Interviewer: How does a small helical binder get a grip on a surface where charges, polar groups and greasy side chains lie close together? That is the problem posed by this transcriptional repressor from Coprothermobacter, possibly a single domain of it.

The target sequence is: MNAIQDKIENLKNIIKRNGDRITKPRLAVYEFLVSNQGHFSAQQIYNAIREIIPDITLATVYNVLRYLADIGVIQEIPTQTETLYDGTEVPHAHLICMECGKVQDVVAVNINPLIKAAKIHRWKLTQNPVSVFGVCPECQKRSNGSLL

The starting minibinder, 89 residues long, is: SLRQVERVLEARIQRVERRMAEARRQLDAEERELERKIREARRRGDRAEARRVERKLREYEQDRREYMGVLRRKLRALQAALRAVRRRQ

A model of the two together, with the target as the first chain:
């Protein structure tokens, strides 16, 4: 069984349970994100999807991305310059620089205990609920002087 | 502490504002392109193409209102939370 096809069928089931419509843009955007490693902007996703759906607009892509993030099957990753999107299913944490907006994946850190603790307390969690805010090494070098 | 909550709320507000500005820039550019295509189709007398892009523009405007509306509601909620935290200090 194709792992990507399993993910597509799971998405269809979620959409149906929510009482929403399964649409070609929703499936195409999701398939792109789960089929490709990386973090992508809405513009990059739009450029890829218009090869499959030539008449799609960027506004449609924004709404599909919002919908998919709202139901928890993709992540929104804010940066200082633009929002990026990630179709990775394995929960992980992000380091977010408060000064420049750099986003770095936290490699080799298991956040499942935090997720489990939240579920024990009966919280519903969003997709990838753990962000750690700080100042990246590059911004630390720039800010070794005064705030003036 | 309440000061830490305040800083987190301020950062999230700034993030939503940046997302709104990013989206506005990109969506304004797409709107201008769609409007240009309509004018070009009309100029050359291609009424079928003009109607097609006009439908696309109407769908675009609906989708834009929906997306920006979601962000505005999120911004208002964060601002209300920030005001509440500041009052408790």
């Amino acid at each position: 069984m194709n792992a990507i096809q399993d993910k597509i069928e799971n998405l269809k089931n979620i959409i149906k349970r929510n009482g929403d419509r399964i649409t070609k843009p929703r499936l195409a955007v999701y398939e792109f994100l789960v089929s490709n490693q990386g973090h992508f902007s809405a513009q990059q996703i739009y450029n890829a999807i218009r090869e499959i759906i030539p008449d799609i607009t960027l506004a449609t892509v924004y709404n599909v991305l919002r919908y998919l993030a709202d139901i928890g099957v993709i992540q929104e990753i804010p940066t200082q310059t633009e929002t990026l999107y990630d179709g990775t299913e394995v929960p992980h944490a992000h380091l977010i620089c408060m000064e420049c907006g750099k986003v770095q994946d936290v490699v080799a850190v298991n956040i499942n205990p935090l997720i489990k603790a939240a579920k024990i307390h009966r919280w519903k969690l969003t997709q990838n609920p753990v962000s750690v805010f700080g100042v990246c090494p590059e911004c630390q070098k720039r800010s070794n002087g005064s705030l003036l | 502490s309440l000061r830490q909550v305040e800083r987190v709320l301020e950062a999230r507000i700034q993030r939503v504002e940046r997302r709104m500005a990013e989206a506005r820039r990109q969506l304004d550019a797409e709107e201008r392109e769609l409007e240009r295509k309509i004018r070009e189709a009309r100029r050359r007398g291609d009424r079928a193409e003009a109607r097609r892009v006009e439908r696309k523009l109407r769908e675009y405007e609906q989708d834009r209102r929906e997306y920006m509306g979601v962000l505005r509601r999120k911004l208002r909620a964060l601002q209300a939370a920030l005001r509440a935290v500041r009052r408790r200090q």

Designer: It has to match shape while compensating any polar group it shields from water. Every structure and outcome here is computed, so real binding may differ. The starting design has no reliably placed binding pose, and each new design is compared with the current lead, the best so far.

Interviewer: What does Gln14Arg do in the binder's first helix?

Designer: Without a pose, Gln14 has no known partner. Predicted binding is about the same. The added charge leaves the placement uncertain, and the starting design remains the current lead.

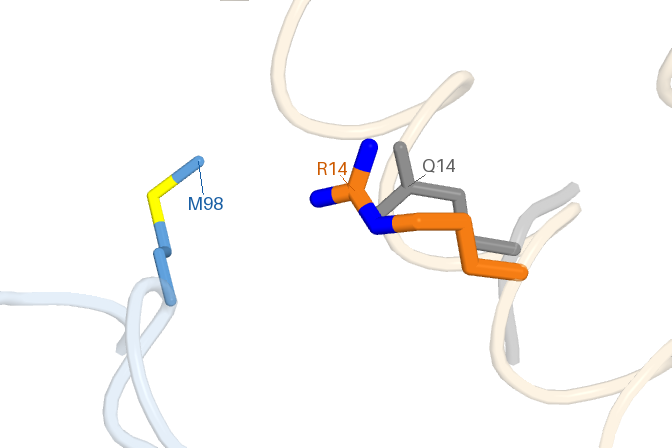
Gln14Arg is shown near target Met98, with the old side chain gray, the new one orange and target residues blue, as in all the close-ups. Here and below, any dashes link polar atoms that lie close in one sampled model; the text follows the consensus of the predictions, so the two can differ.

Interviewer: And Ala11Phe and Glu30Leu in the first helix, with Asp63Ser in the second?

Designer: None of the original residues has dependable contacts. This design is a poorer predicted binder, still without a clear pose, and the three mutations cannot be judged separately.

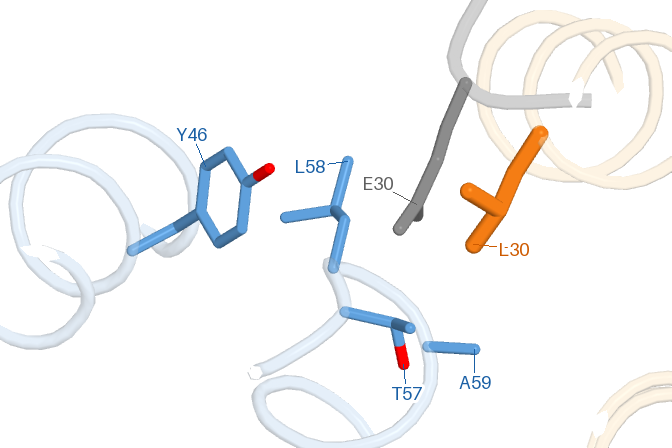
Glu30Leu is shown with target Tyr46, Thr57, Leu58 and Ala59.

Interviewer: What about Asp63Thr alone?

Designer: Binder Asp63 has no established partner yet. Predicted affinity decreases. Threonine removes a charge and branches close to the backbone, which helices tend to dislike, but no reliable contacts support either explanation.

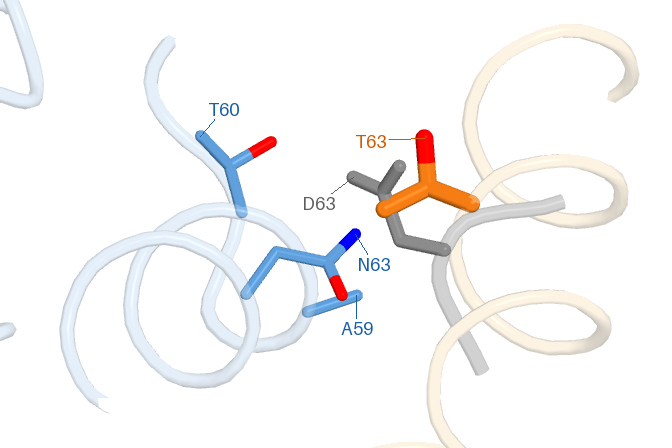
Asp63Thr is shown with target Ala59, Thr60 and Asn63.

Interviewer: Suppose Glu22Arg, Glu30Leu and Tyr67Phe come together?

Designer: That replaces two acids in the first helix and removes a hydroxyl in the second, all without assignable contacts. Predicted binding is weaker. The pose stays unresolved, so the cause does too.

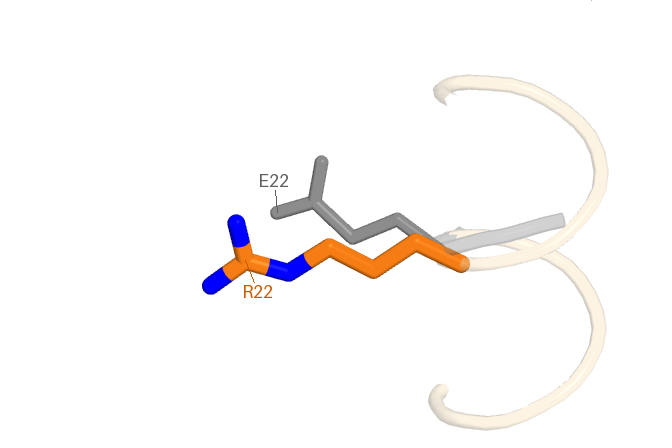
Glu22Arg is shown with no target residue close enough to be drawn.

Interviewer: How does Glu30Lys fare?

Designer: What binder Glu30 touches is still unknown. Reversing its charge is predicted to be harmful. That may indicate a preference for an acid here, though there is no trustworthy pose to show why.

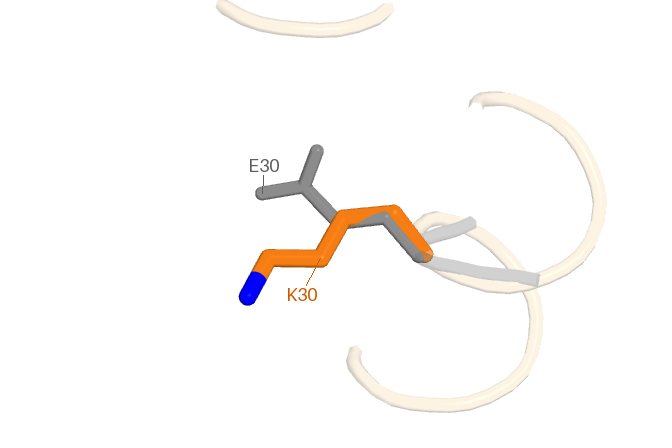
Glu30Lys is shown with no target residue within drawing range.

Interviewer: What about Arg15Gln in the first helix?

Designer: Arg15 likewise has no defined partner. Removing its charge is predicted to be harmless, but the binder is no more clearly placed, and the mutation is not kept.

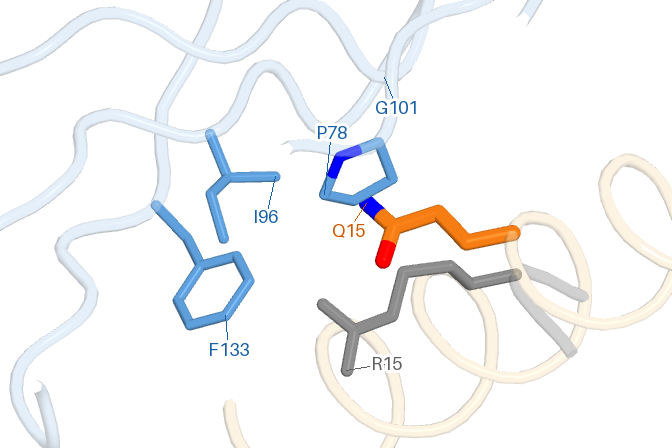
Arg15Gln is shown with target Pro78, Ile96, Gly101 and Phe133.

Interviewer: And Arg15Asn with Glu30Gln and Tyr67Phe?

Designer: The old contacts are uncertain at all three positions. Predicted affinity is lower, again without a settled pose. Glutamine keeps roughly the shape of Glu30 without its charge, but either accompanying mutation could be responsible.

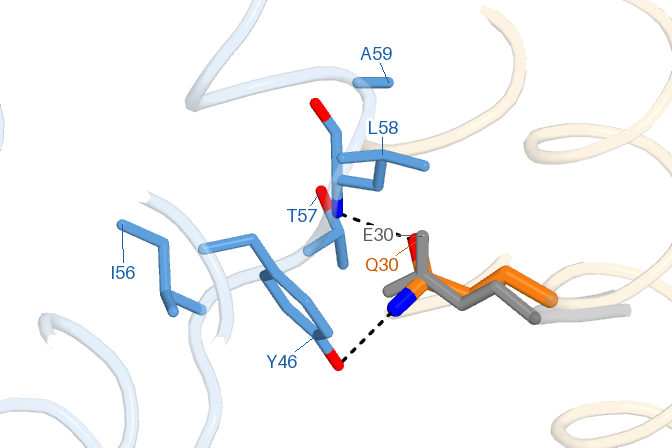
Glu30Gln is shown with target Tyr46, Ile56, Thr57, Leu58 and Ala59.

Interviewer: What happens with Glu31Gly?

Designer: Glu31 lies in the first helix of the starting design, with no identifiable partner. The result is a far better predicted binder and becomes the current lead. A defined pose appears, yet Gly31 makes no consistent contact with the target, so its contacts do not explain the gain. Perhaps losing the side chain or loosening the helix lets neighboring residues settle against the target.

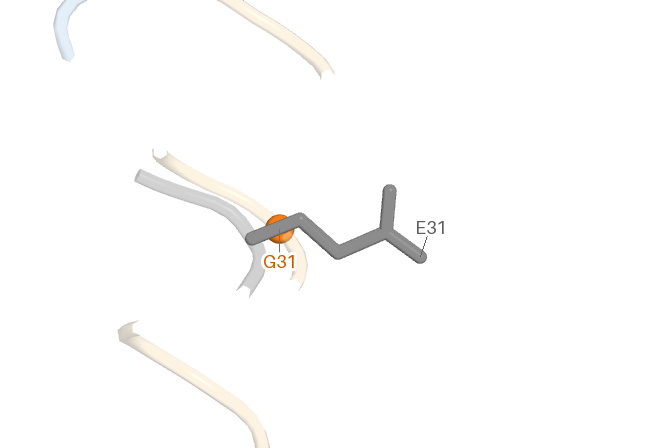
Glu31Gly is shown with no target residue near enough to be drawn.

Interviewer: On that background, what does Lys56Met do?

Designer: Lys56, in the second helix, rests against Asp55 and Thr57 in a target loop. Predicted affinity increases, and the mutation is carried forward. Met56 touches the same residues, while binder Arg52 gains packing against target Asp55 and binder Asp63 gains a hydrogen bond to target Asn63. Methionine probably suits this spot because it offers similar reach with no charge to strip of water.

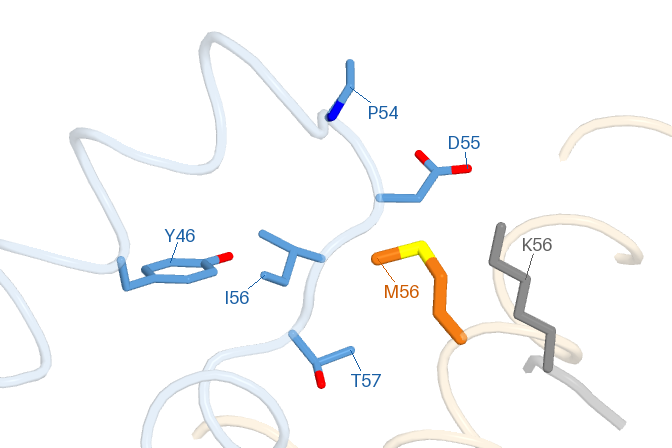
Lys56Met is shown with target Tyr46, Pro54, Asp55, Ile56 and Thr57.

Interviewer: What about Glu30Leu by itself in this lead?

Designer: Glu30 now lies against target Thr57 and Leu58 and hydrogen bonds to the backbone of Leu58 and Ala59. With leucine, predicted binding is much weaker, and the defined pose is lost. Backbone NH groups near the start of a helix often welcome a carboxylate, which leucine cannot supply. That would also fit the earlier results with lysine and glutamine, although those designs lack reliable poses.

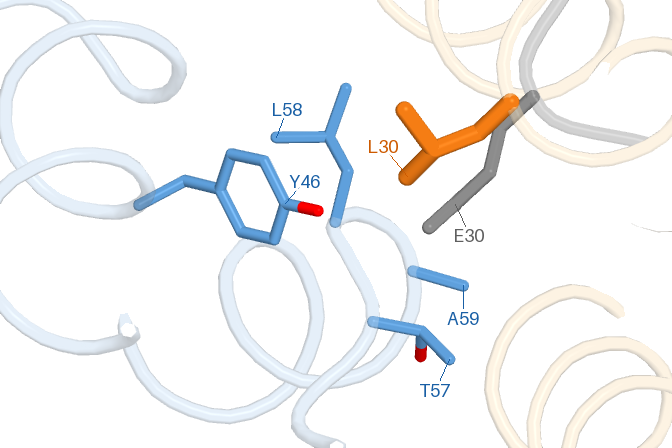
Glu30Leu is shown with target Tyr46, Thr57, Leu58 and Ala59.

Interviewer: And Arg52Ser in the second helix?

Designer: Arg52 packs against target Asp55 and forms a salt bridge with it. Predicted affinity falls sharply, so the current lead stands. Ser52 only grazes Asp55, apparently lacking both the length and the positive charge to hold that loop.

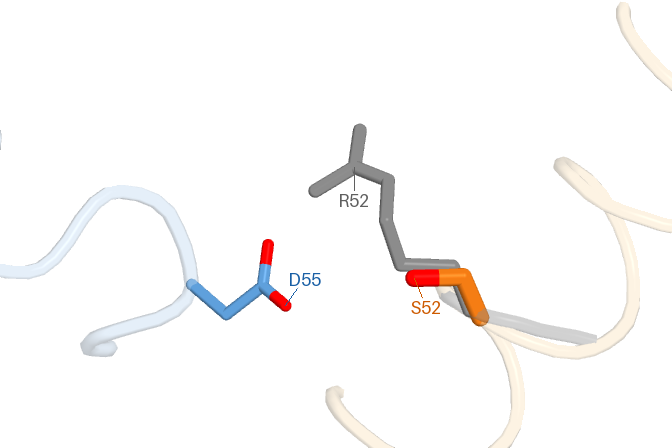
Arg52Ser is shown with target Asp55.

Interviewer: What does Ala23Leu do?

Designer: Ala23, in the first helix, sits against target Tyr62. This is a far poorer predicted binder, with no dependable pose. The likely reason is crowding: a methyl group fits beside the aromatic ring, whereas leucine may push the helices apart.

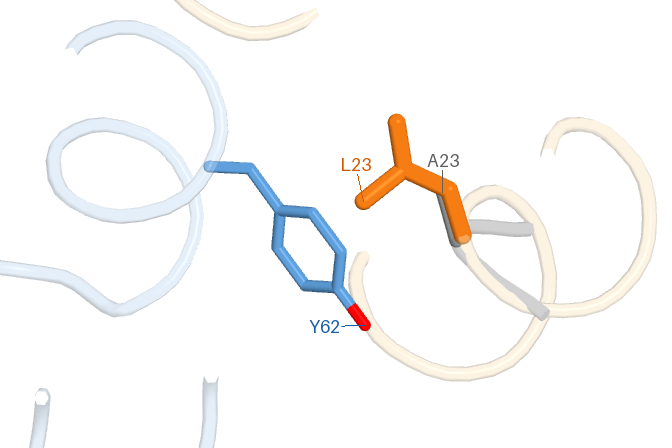
Ala23Leu is shown with target Tyr62.

Interviewer: How about Ala11Arg, Arg15Phe and Arg19Asn together?

Designer: Along the first helix, Ala11 has no regular contact, Arg15 leans on target Pro78, and Arg19 forms a salt bridge with target Glu76. The combination is predicted to be harmful. Arg11 finds no steady partner, Phe15 still meets Pro78, and Asn19 trades the salt bridge for a hydrogen bond to target Thr83.

Elsewhere, binder Glu66 loses its salt bridge to target Arg66, and binder Lys74 comes near that same positive charge. Binder Glu22 leaves target Glu82, losing packing but also a like-charge encounter. Poorer charge pairing overall may explain the result, though no single mutation can be blamed.

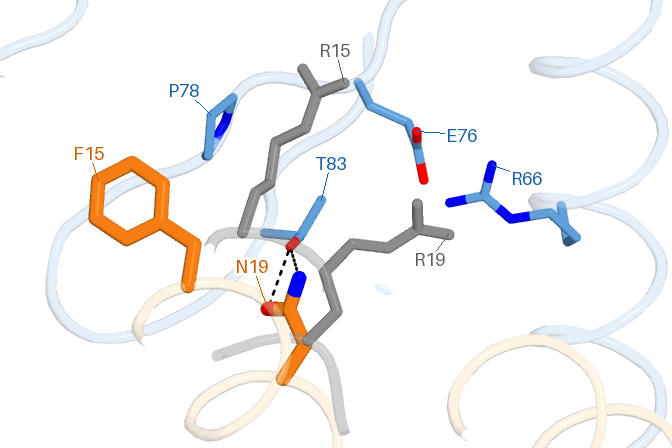
Arg19Asn and Arg15Phe are shown with target Arg66, Glu76, Pro78 and Thr83.

Interviewer: And Arg19Lys with Gln26Ala and Val70Gly?

Designer: Arg19 pairs with target Glu76, Gln26 brushes target Gln43, Leu58 and Tyr62, and Val70, in the second helix, packs against target Arg66. Predicted binding is stronger, and all three mutations enter the current lead. Lys19 preserves the salt bridge, Ala26 lightly touches Leu58 and Tyr62, and Gly70 just reaches Arg66. Binder Tyr67 gains a backbone hydrogen bond to that arginine. Smaller side chains may allow a closer approach, but the credit belongs to the set.

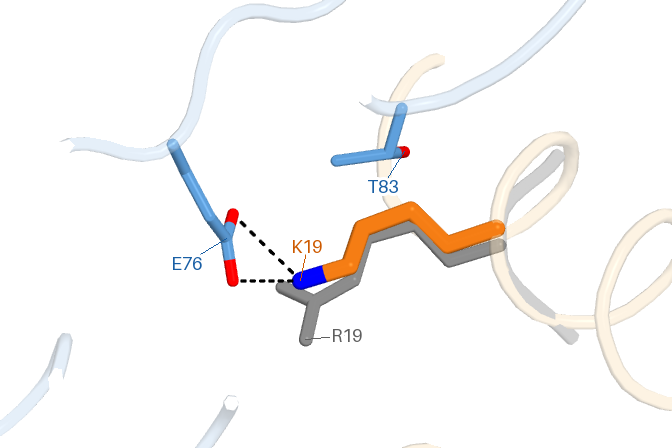
Arg19Lys is shown with target Glu76 and Thr83.

Interviewer: What about Lys37Arg?

Designer: Lys37, in the first helix, sits near the like charge of target Arg50. Predicted affinity is essentially unchanged, and lysine stays. Arg37 has the same neighbor, so any repulsion presumably persists.

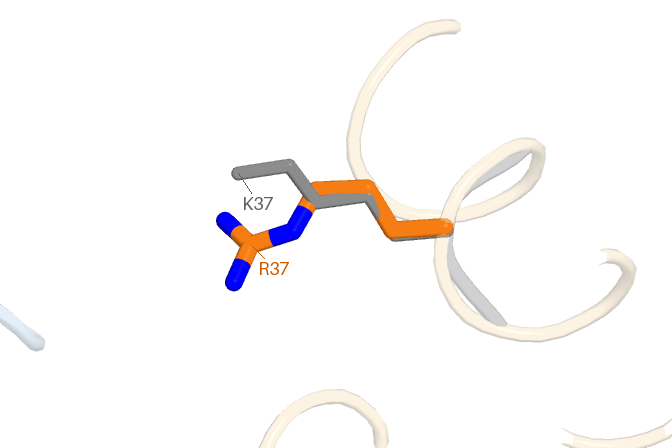
Lys37Arg is shown with no target residue close enough to be drawn.

Interviewer: And Arg44Ala?

Designer: Arg44, also in the first helix, has no lasting contact with the target. The mutation is predicted to be harmless but is not kept. Ala44 has no steady partner either, consistent with a position outside the interface.

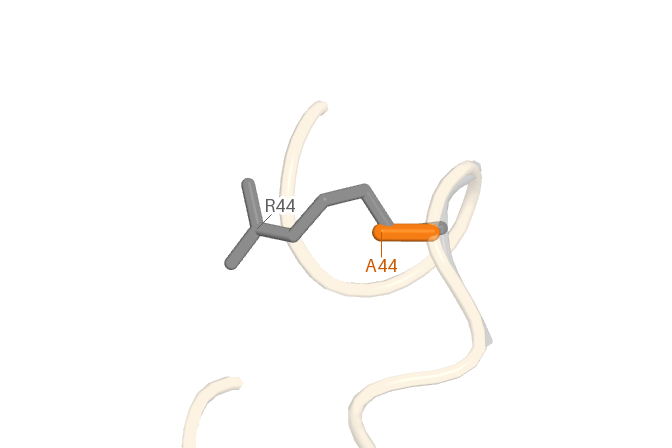
Arg44Ala is shown with no target residue within drawing range.

Interviewer: Which design is best overall?

Designer: The one carrying Arg19Lys, Gln26Ala, Glu31Gly, Lys56Met and Val70Gly. It is a far better predicted binder than the start, with a confidently modelled interface.

Its sequence is: SLRQVERVLEARIQRVERKMAEARRALDAEGRELERKIREARRRGDRAEARRVERMLREYEQDRREYMGGLRRKLRALQAALRAVRRRQ

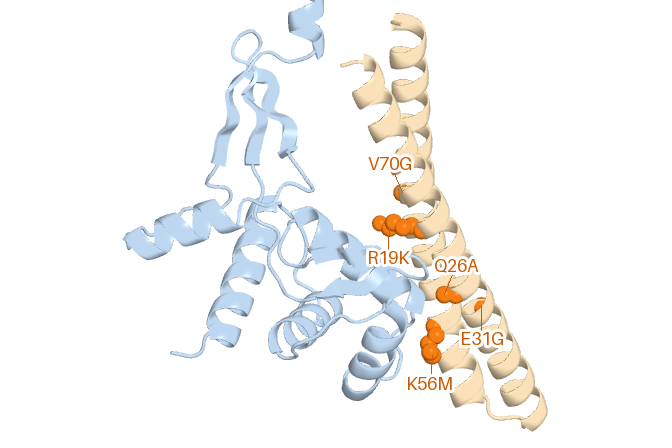
The final complex shows the target in pale blue and the binder in pale orange, with side chains that differ from the start as orange spheres.

Interviewer: So what does this target want from a binder?

Designer: The predictions favor an acid at binder position 30 to meet the backbone of target Leu58 and Ala59, a long positive side chain at 52 for target Asp55, and methionine over lysine at 56 beside it. They favor a small residue at 23 against target Tyr62, and glycine over glutamate at 31. Small residues at 26 and 70, with lysine at 19 facing target Glu76, are supported only as a group.

Other contacts in the model are less well tested. Binder Leu27 packs against target Leu58, Ala59 and Tyr62, and binder Tyr67 against target Tyr62, Asn63 and Arg66. Binder Asp63 hydrogen bonds to target Thr60 and Asn63, and binder Glu22 to target Thr83. Above all, the predictions favor preserving the close fit and its polar anchors: avoid bulk at 23, a greasy or positive side chain at 30, and a short neutral one at 52.